Target, a head decoration protein from Bacteroidota: MGLHPKKESAQSGKVIFQKVLETARGGFTLDPSGLSEGNVIPAGTPISFDETTRKARILKTAKVYETAGGSATTYKVEKGHLLKVGEYAGATVGGPAYAITAIDTSNSAYDTITVGTTIGAASAGAALFQSSATGASSAALMVTAKGLSWDDVEYAEDASVSVVLRGTLYARRAPAVPSSVVTGLPLIIFSNSY

Starting binder, a 125-residue nanobody: QVQLVESGGGSVQAGGSLRLSCAASGTTYSILAMGWFRQAPGKEREGVAALITWDGRTYYADSVKGRFTVSLDNAKNTVYLQMNSLKPEDTALYYCAASKYGPNLEDWGPNYAYWGQGTQVTVSA

A model of the two together, with the target as the first chain:
């Protein structure tokens, strides 16, 4: 006898994972750093976890809405990202990363992220990511993912998340991720179908 | 509200070692990075070392690489600075600081919201 978890999508109702072969058992409590009540962590978000503390932390990304050139200091990104003013943003691991100085949410189609110094070129569809460092060649992932989040989670104190370790993702329906996340998760297939 | 209290400062001869401690209390769950800064008389405050609290990645000023080690004891909410091979130019008031954003040592002013009162380190020739 088993209980099937209630499947709920707060966003689109779309299936994000074509197939889930393995999860990190027991689930995890989201670490609150950088999260506010009401934030939605979409299914397919890169995520790390600590099996002793049972905490998990996401890698924040934002999907580039419109290609930005190599000297850009403003970046248009799709709505629903979780980046915040003061956090560090990068576009290419090993490239430039700098603090976000403003986020303009007034446009209905995208947000505009401003940085004080360019973080370099970013093509439409690519991912900006929360960086662990700042500098002209210091961009690095704030979180090194061990898996992807399984379901949409609306953040609240002690919110739980399940982590997919092995399976197939519909990548165009999920958050955009840097290529280093894809290569770092070799048991997950990022499918461009649908 | 995060409170930071440093300890472990003192006087030592060149070549010696000291270990500084910084105990954190209050709402520490929002802290992404903790770091050490120093200010010698008549000089600007400068970054020394920092770490990311989630995974322990460390960052150092060039002037202390290989000599200083920053570490975290999560059970005690305490960050340490182990200072080896001390030089007279390491003489300064050392501050512990905490950031909600990351371990930036250069543009530290807006980055670090919480500061300790400092502990003196004096290195004699």
């Amino acid at each position: 006898m088993g209980l099937h978890p209630k499947k709920e999508s707060a966003q689109s109702g779309k299936v994000i994972f074509q197939k889930v072969l393995e999860t990190a058992r027991g689930g995890f409590t989201l670490d609150p750093s950088g999260l506010s009540e009401g934030n939605v962590i979409p299914a397919g978000t890169p995520i790390s976890f600590d099996e002793t503390t049972r905490k998990a932390r996401i890698l924040k990304t934002a999907k580039v809405y419109e290609t930005a050139g190599g000297s850009a200091t403003t970046y248009k990104v799709e709505k629903g990202h979780l980046l915040k003013v003061g956090e560090y943003a990068g576009a290419t691991v090993g490239g430039p990363a700098y603090a976000i100085t403003a986020i303009d949410t007034s446009n209905s189609a995208y947000d505009t992220i401003t940085v004080g110094t360019t973080i370099g070129a970013a093509s439409a569809g690519a991912a900006l990511f929360q960086s662990s460092a700042t500098g002209a060649s210091s961009a690095a992932l704030m979180v090194t993912a061990k898996g992807l989040s399984w379901d949409d989670v609306e953040y609240a104190e002690d919110a739980s998340v399940s982590v997919v370790l092995r399976g197939t993702l519909y990548a165009r329906r999920a958050p955009a991720v840097p290529s280093s996340v894809v290569t770092g998760l070799p048991l997950i297939i990022f499918s461009n179908s649908y | 509200q995060v409170q930071l209290v440093e300890s472990g400062g003192g006087s030592v001869q060149a070549g010696g070692s000291l270990r500084l401690s910084c105990a954190a209390s209050g709402t520490t769950y929002s802290i992404l990075a903790m770091g050490w800064f120093r200010q010698a008389p008549g000089k600007e405050r400068e970054g020394v070392a920092a770490l990311i609290t989630w995974d322990g990645r460390t960052y150092y000023a060039d002037s202390v690489k290989g000599r200083f080690t920053v570490s975290l004891d999560n059970a005690k909410n305490t960050v340490y600075l182990q200072m080896n091979s001390l030089k007279p130019e390491d003489t300064a008031l050392y501050y512990c600081a905490a950031s909600k954003y990351g371990p930036n040592l250069e543009d530290w002013g807006p980055n670090y919201a919480y500061w300790g009162q400092g502990t003196q380190v004096t290195v004699s020739a």

The site spanned target strands around Ser48–Arg57 and Gly86–Tyr88, and loops around Pro32–Ser33 and Ser131–Val143. The nanobody's CDR1 met Pro32, Ser33 and Met142, its CDR2 covered the first strand patch and reached Ser132, and its CDR3 ran from Gly86–Tyr88 to Thr134. Numbering is sequential along each chain, rather than by an antibody scheme.

Every structure and binding outcome here came from computation, not experiment. Each round made one substitution in the parent, the best design up to that point.

## Round 1: p.Gly102Phe

Binder Gly102, in CDR3, hydrogen-bonded through its backbone to target Tyr88. Phenylalanine here was predicted to be strongly unfavorable for binding. The variant had no reliable placement on the target, perhaps because the ring found no room.

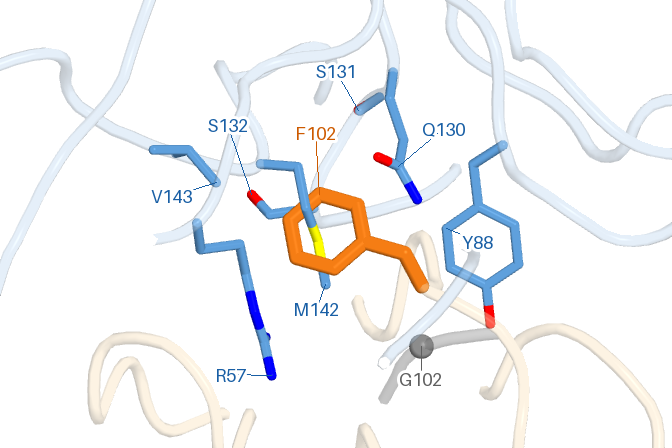
p.Gly102Phe overlaid on the parent's pose near target Tyr88, Ser132 and Met142, with the old residue gray, the new orange and the target blue. The close-ups each come from a single predicted structure, whose polar contacts are dashed; some don't hold up in repeat predictions, and the text doesn't count them.

## Round 2: p.Tyr59Glu

Binder Tyr59, in CDR2, hydrogen-bonded to target Ser132. Glutamate was likely a major setback for predicted binding. No dependable complex emerged; a shorter, charged side chain may have been a poor stand-in for the ring.

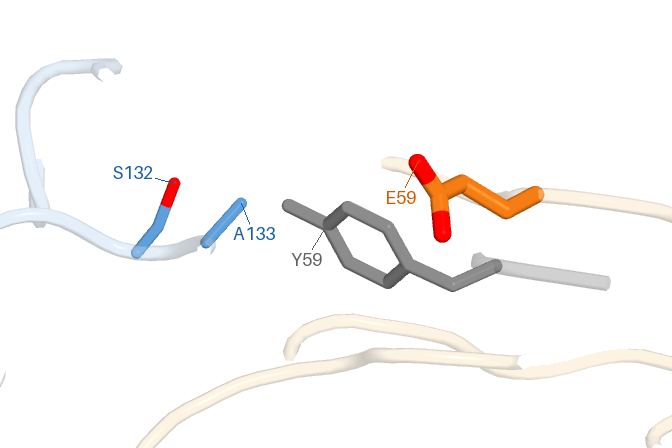
p.Tyr59Glu beside target Ser132 and Ala133.

## Round 3: p.Gly102Arg

Arginine was next to replace binder Gly102, whose backbone bonded to target Tyr88. Predicted binding went down sharply, and the pose became uncertain. With an aromatic and a flexible, charged residue faring alike, bulk seemed the shared problem.

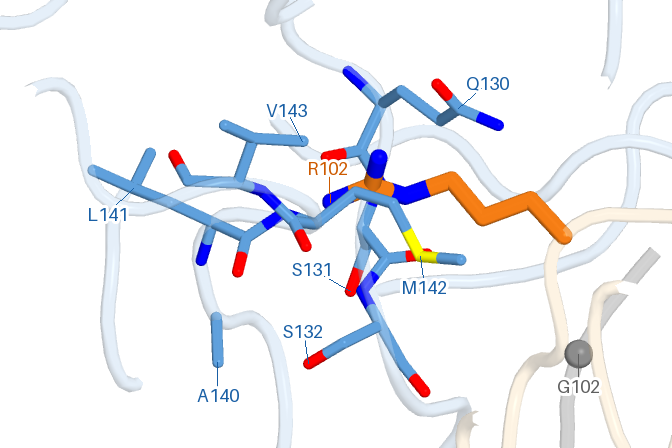
p.Gly102Arg overlaid on the parent's pose near target Ser132, Leu141 and Met142.

## Round 4: p.Asn111Asp

Binder Asn111, in CDR3, hydrogen-bonded to target Tyr88. Aspartate was predicted to be favorable, and this variant became the parent.

Asp111 kept the bond and also rested against Tyr88. Binder Pro103 and Leu105 gained backbone-to-backbone hydrogen bonds with target Thr134, and Leu105 met Ala133. Binder Ile52 and Tyr59 let go of target Ser132, and binder Leu32 left target Ser33. The benefit may have come from CDR3 settling differently.

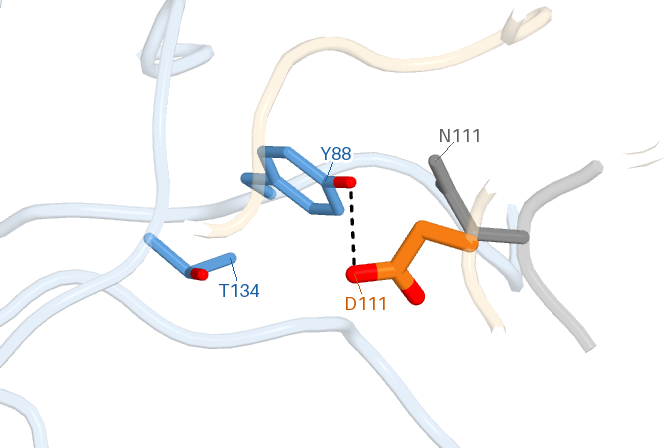
p.Asn111Asp with target Tyr88 and Thr134.

## Round 5: p.Asp55Asn

Binder Asp55, in CDR2, had no consistent target contact. Asparagine was likely a large setback for modelled binding. The complex could not be placed with confidence, which the contacts did not explain.

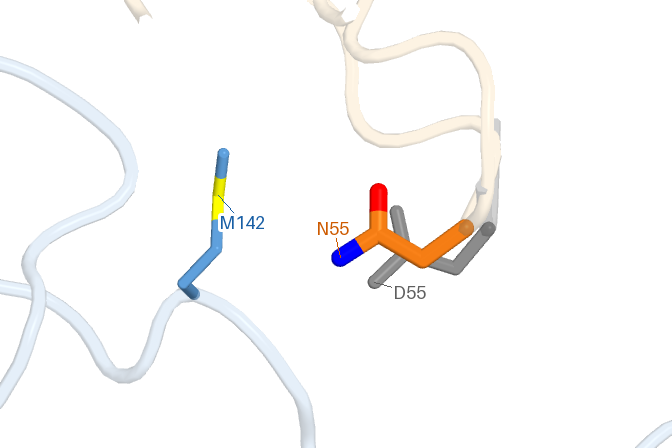
p.Asp55Asn overlaid on the parent's pose near target Met142.

## Round 6: p.Asp111Tyr

Binder Asp111 lay against target Tyr88 and hydrogen-bonded to it. With tyrosine there, predicted binding dropped steeply. No trustworthy pose remained, suggesting that a large ring crowded this part of CDR3.

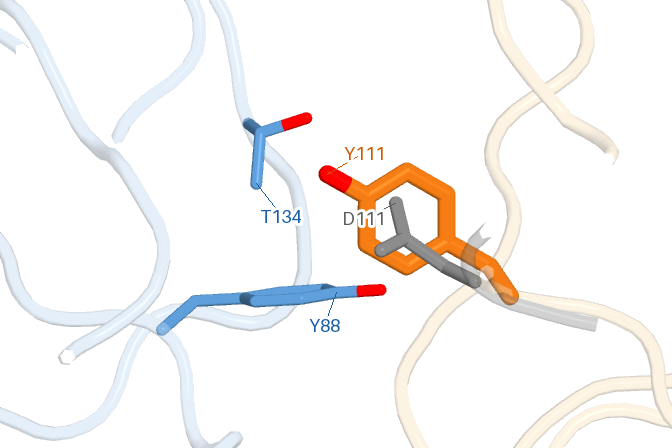
p.Asp111Tyr with target Tyr88 and Thr134.

## Round 7: p.Leu105Val

Binder Leu105, in CDR3, touched target Ala133 and Ser138 and shared a backbone hydrogen bond with Thr134. Valine was computed to be highly unfavorable.

It kept the bond but lost both other contacts. Binder Asn104 went from bonding with Thr134 to simply touching it, and binder Ile52 regained target Ser132. Valine branches at the beta carbon, next to the backbone, and probably could not reproduce leucine's fit.

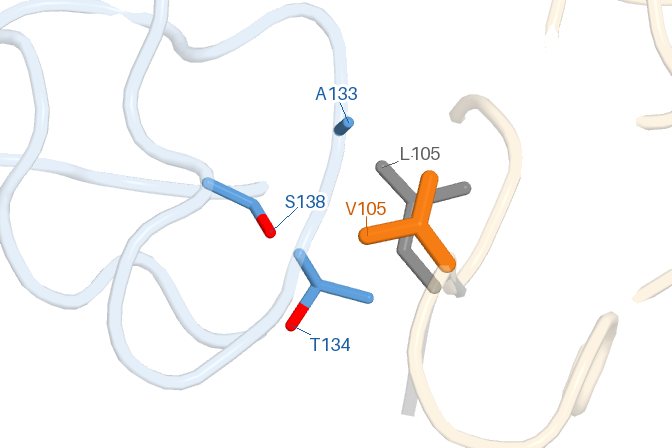
p.Leu105Val with target Ala133, Thr134 and Ser138.

## Round 8: p.Leu105Thr

Threonine then replaced binder Leu105, against target Ala133, Thr134 and Ser138. This was likely a severe setback for predicted binding. Thr105 bonded to the backbone of Thr134, but leucine's packing and backbone pairing disappeared, while binder Tyr59 picked up Ala133. A hydroxyl apparently did not compensate for another short, beta-branched shape.

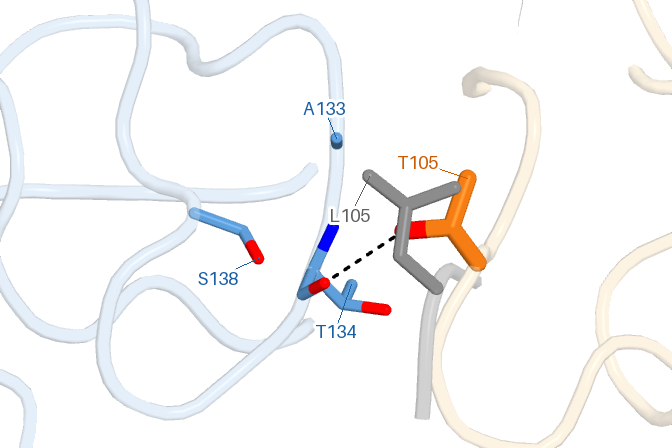
p.Leu105Thr with target Ala133, Thr134 and Ser138.

## Round 9: p.Pro110Ala

Binder Pro110, in CDR3, made no lasting contact with the target. With alanine, predicted binding went up, and the substitution joined Asp111 in the parent. Ala110 also stayed clear of the target, but binder Glu106 gained packing against target Tyr98. Removing proline's backbone constraint may have let the loop adjust.

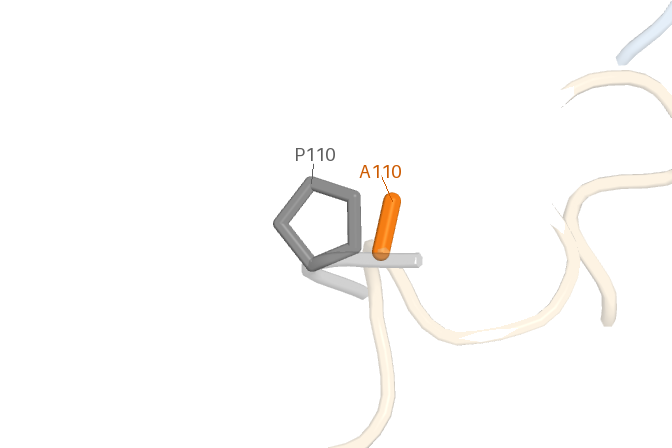
p.Pro110Ala, with no target residue close enough to draw.

## Round 10: p.Trp54Thr

Binder Trp54, in CDR2, hydrogen-bonded to target Ser48 and nestled against Ser48, Phe49, Lys55, Ala56, Arg57 and Val143. Threonine was predicted to be very unfavorable. The model found no convincing pose, presumably because so small a residue could not cover the indole's patch.

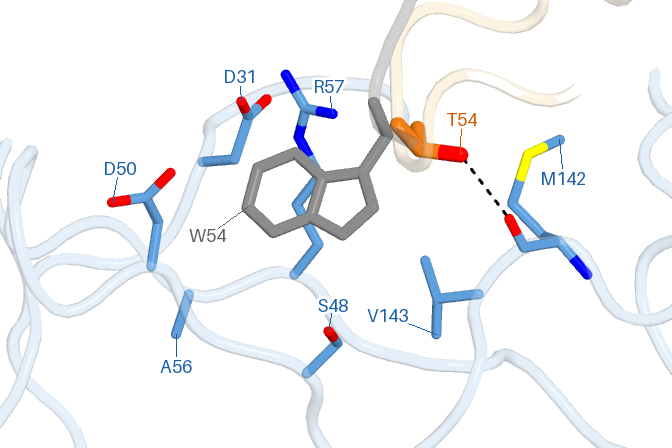
p.Trp54Thr among target Ser48, Ala56, Arg57 and Val143.

## Round 11: p.Leu32Arg

Binder Leu32, in CDR1, leaned on target Met142. Arginine was likely a big setback for computed binding.

Arg32 still touched Met142, hydrogen-bonded to target Ser33 and formed a salt bridge with target Glu87. However, it also sat near the target's positively charged Arg57 and Lys60, and binder Asn104 traded its bond to target Thr134 for packing. Repulsion may have outweighed the new polar contacts.

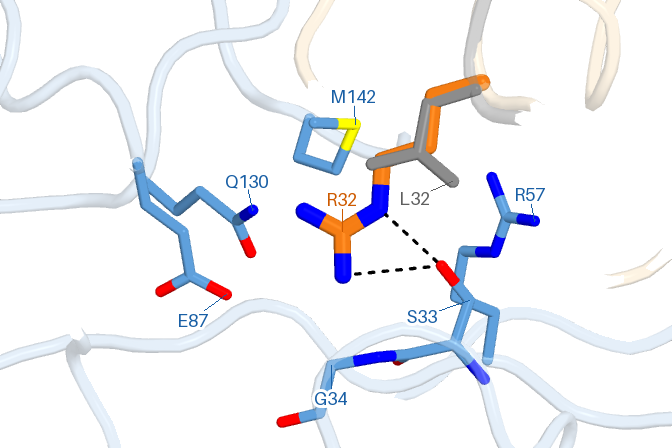
p.Leu32Arg among target Ser33, Arg57, Glu87 and Met142.

## Round 12: p.Asp111Gly

Binder Asp111 still touched and hydrogen-bonded to target Tyr88. With glycine in its place, predicted binding rose, and Gly111 was carried forward alongside Ala110. It only grazed Tyr88, so the contacts did not account for the gain. Given asparagine, aspartate and tyrosine here, room for the loop to settle may have mattered more than the bond.

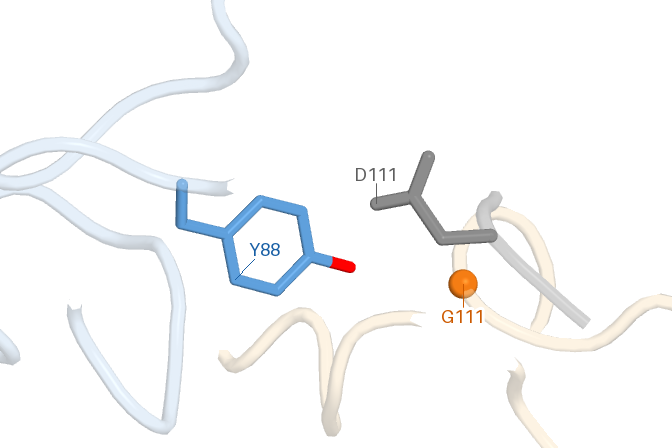
p.Asp111Gly beside target Tyr88.

## Round 13: p.Pro103Val

Binder Pro103, in CDR3, rested on target Ala133 and paired its backbone with Thr134. Valine was predicted to be about neutral, so the parent stayed. Val103 added a backbone bond to target Ser132, but the Ala133 contact went, as did binder Gly102's bond to target Tyr88. These changes plausibly cancelled out.

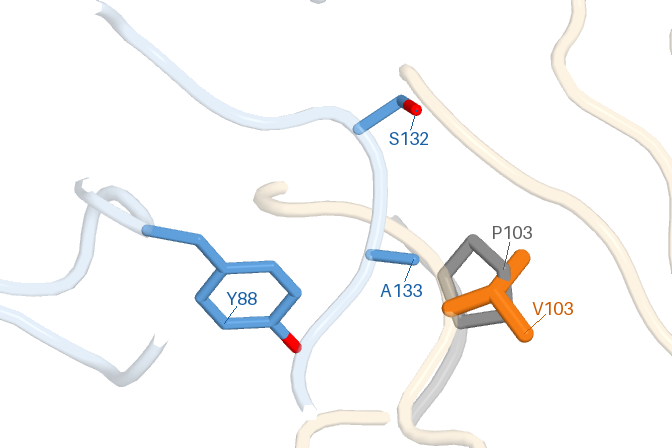
p.Pro103Val with target Tyr88, Ser132 and Ala133.

## Round 14: p.Tyr29Ile

Binder Tyr29, in CDR1, lay against target Pro32. Isoleucine was likely a wash for predicted binding and was not kept. Ile29 had no persistent target contact, suggesting that the ring had contributed little.

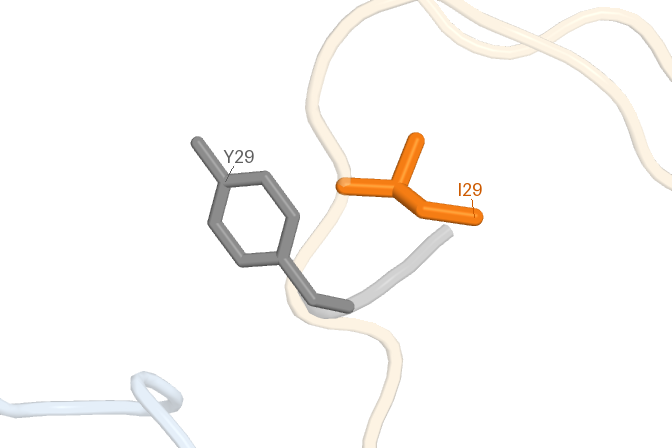
p.Tyr29Ile, with the parent overlaid on the new pose and no target residue close enough to draw.

## Round 15: p.Trp54Ala

Binder Trp54 bonded to target Ser48 and covered the patch that included Phe49, Lys55–Arg57 and Val143. With alanine, predicted binding fell heavily. Ala54 touched only target Arg57. Binder Thr53 gained a hydrogen bond to that arginine, while binder Glu106 lost one to target Tyr98. As with threonine, the missing broad surface was the probable cause.

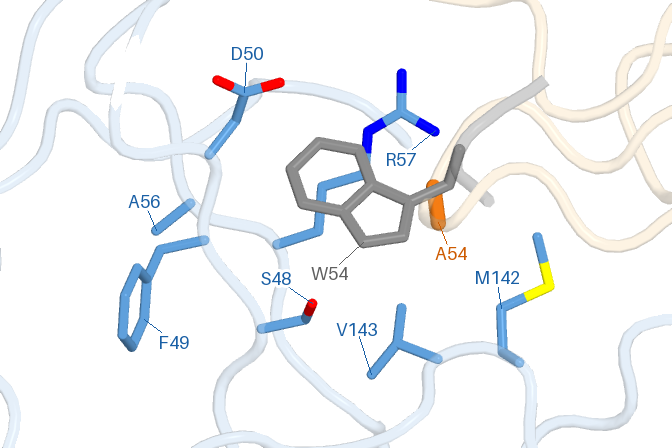
p.Trp54Ala among target Ser48, Phe49, Arg57 and Val143.

## Round 16: p.Tyr101Trp

Binder Tyr101, in CDR3, lay along target Gly86, Glu87 and Tyr88. Tryptophan was predicted to be unfavorable. It touched the same residues, so the contacts gave no explanation, though the larger ring may have fitted less well.

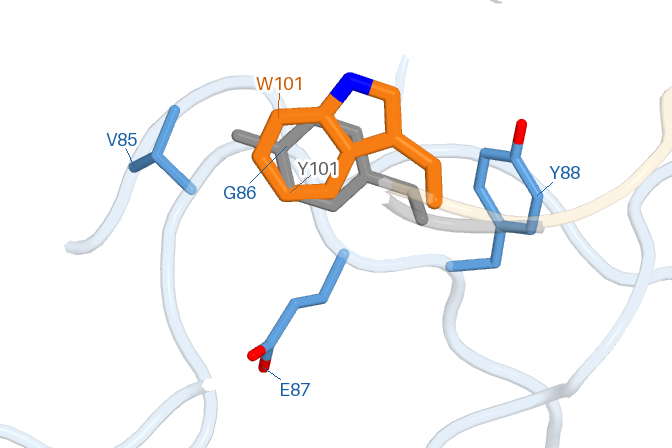
p.Tyr101Trp along target Gly86, Glu87 and Tyr88.

## Round 17: p.Gly102Ile

Binder Gly102 still made its backbone bond to target Tyr88. Isoleucine was likely a major setback for modelled binding. Like phenylalanine and arginine, it left the pose unresolved, pointing to tight space or a backbone shape that suited glycine.

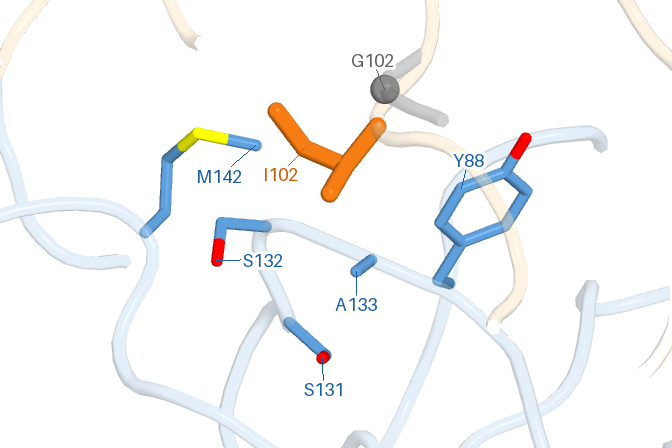
p.Gly102Ile overlaid on the parent's pose near target Tyr88, Ser132 and Met142.

## Round 18: p.Leu105Ile

Binder Leu105 touched target Ala133 and paired its backbone with Thr134. With isoleucine, predicted binding went far down.

Ile105 kept the pairing but packed against Thr134 instead of Ala133. Binder Tyr59 gained contacts with target Ser132 and Ala133, and binder Trp54 lost target Val143. Since isoleucine matches leucine in size, the beta branching it shares with valine and threonine was the likelier problem.

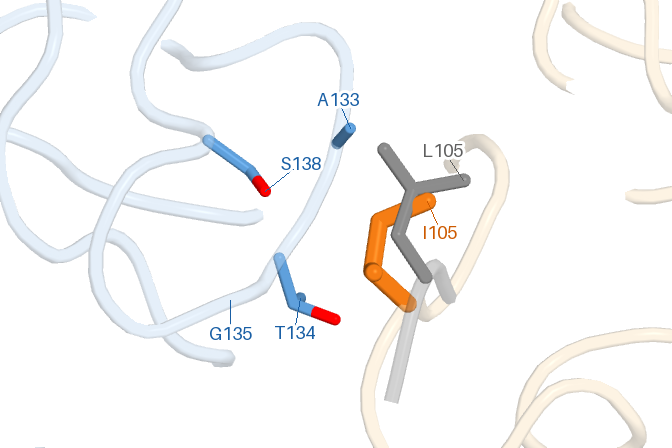
p.Leu105Ile with target Ala133, Thr134 and Ser138.

The best design overall came from round 12 and carried p.Pro110Ala+p.Asn111Gly relative to the start. Its predicted binding was far better than the starting nanobody's, and its modelled interface was confident.

Final binder: QVQLVESGGGSVQAGGSLRLSCAASGTTYSILAMGWFRQAPGKEREGVAALITWDGRTYYADSVKGRFTVSLDNAKNTVYLQMNSLKPEDTALYYCAASKYGPNLEDWGAGYAYWGQGTQVTVSA

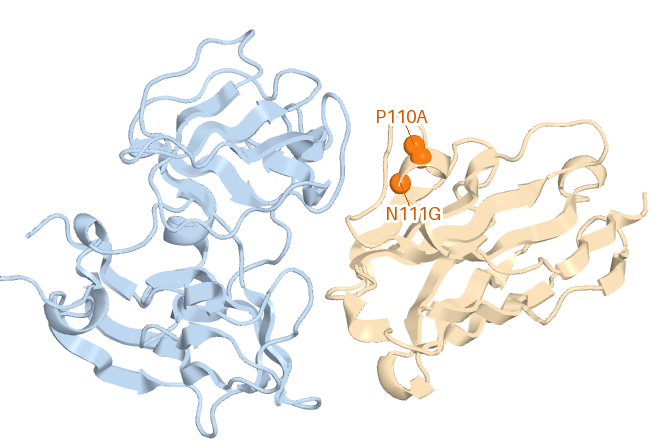
The final complex, with the target pale blue, the binder pale orange and the substituted positions as orange spheres.

Against this target, the predictions favored a broad aromatic at binder position 54, with tryptophan covering target Ser48, Phe49, Lys55–Arg57 and Val143. In CDR3 they favored tyrosine over tryptophan at 101, glycine at 102 with its backbone bonded to target Tyr88, and leucine at 105 against target Ala133. The backbones of binder 103 and 105 paired with target Thr134, and either proline or valine served at 103. Small residues were preferred at 110 and 111, despite making little contact.

Binder Arg57 also bonded to target Ser132, Leu141 and Met142, and binder Glu106 to target Tyr98 and Ala136, though neither was varied. Binder position 29 tolerated the loss of its ring.

The predictions argued against small residues at binder 54, bulk at 102 or 111, beta branching at 105, and arginine at 32, near the target's own positive charges. They also favored keeping binder Asp55 and Tyr59, even though neither held a steady target contact in the final model.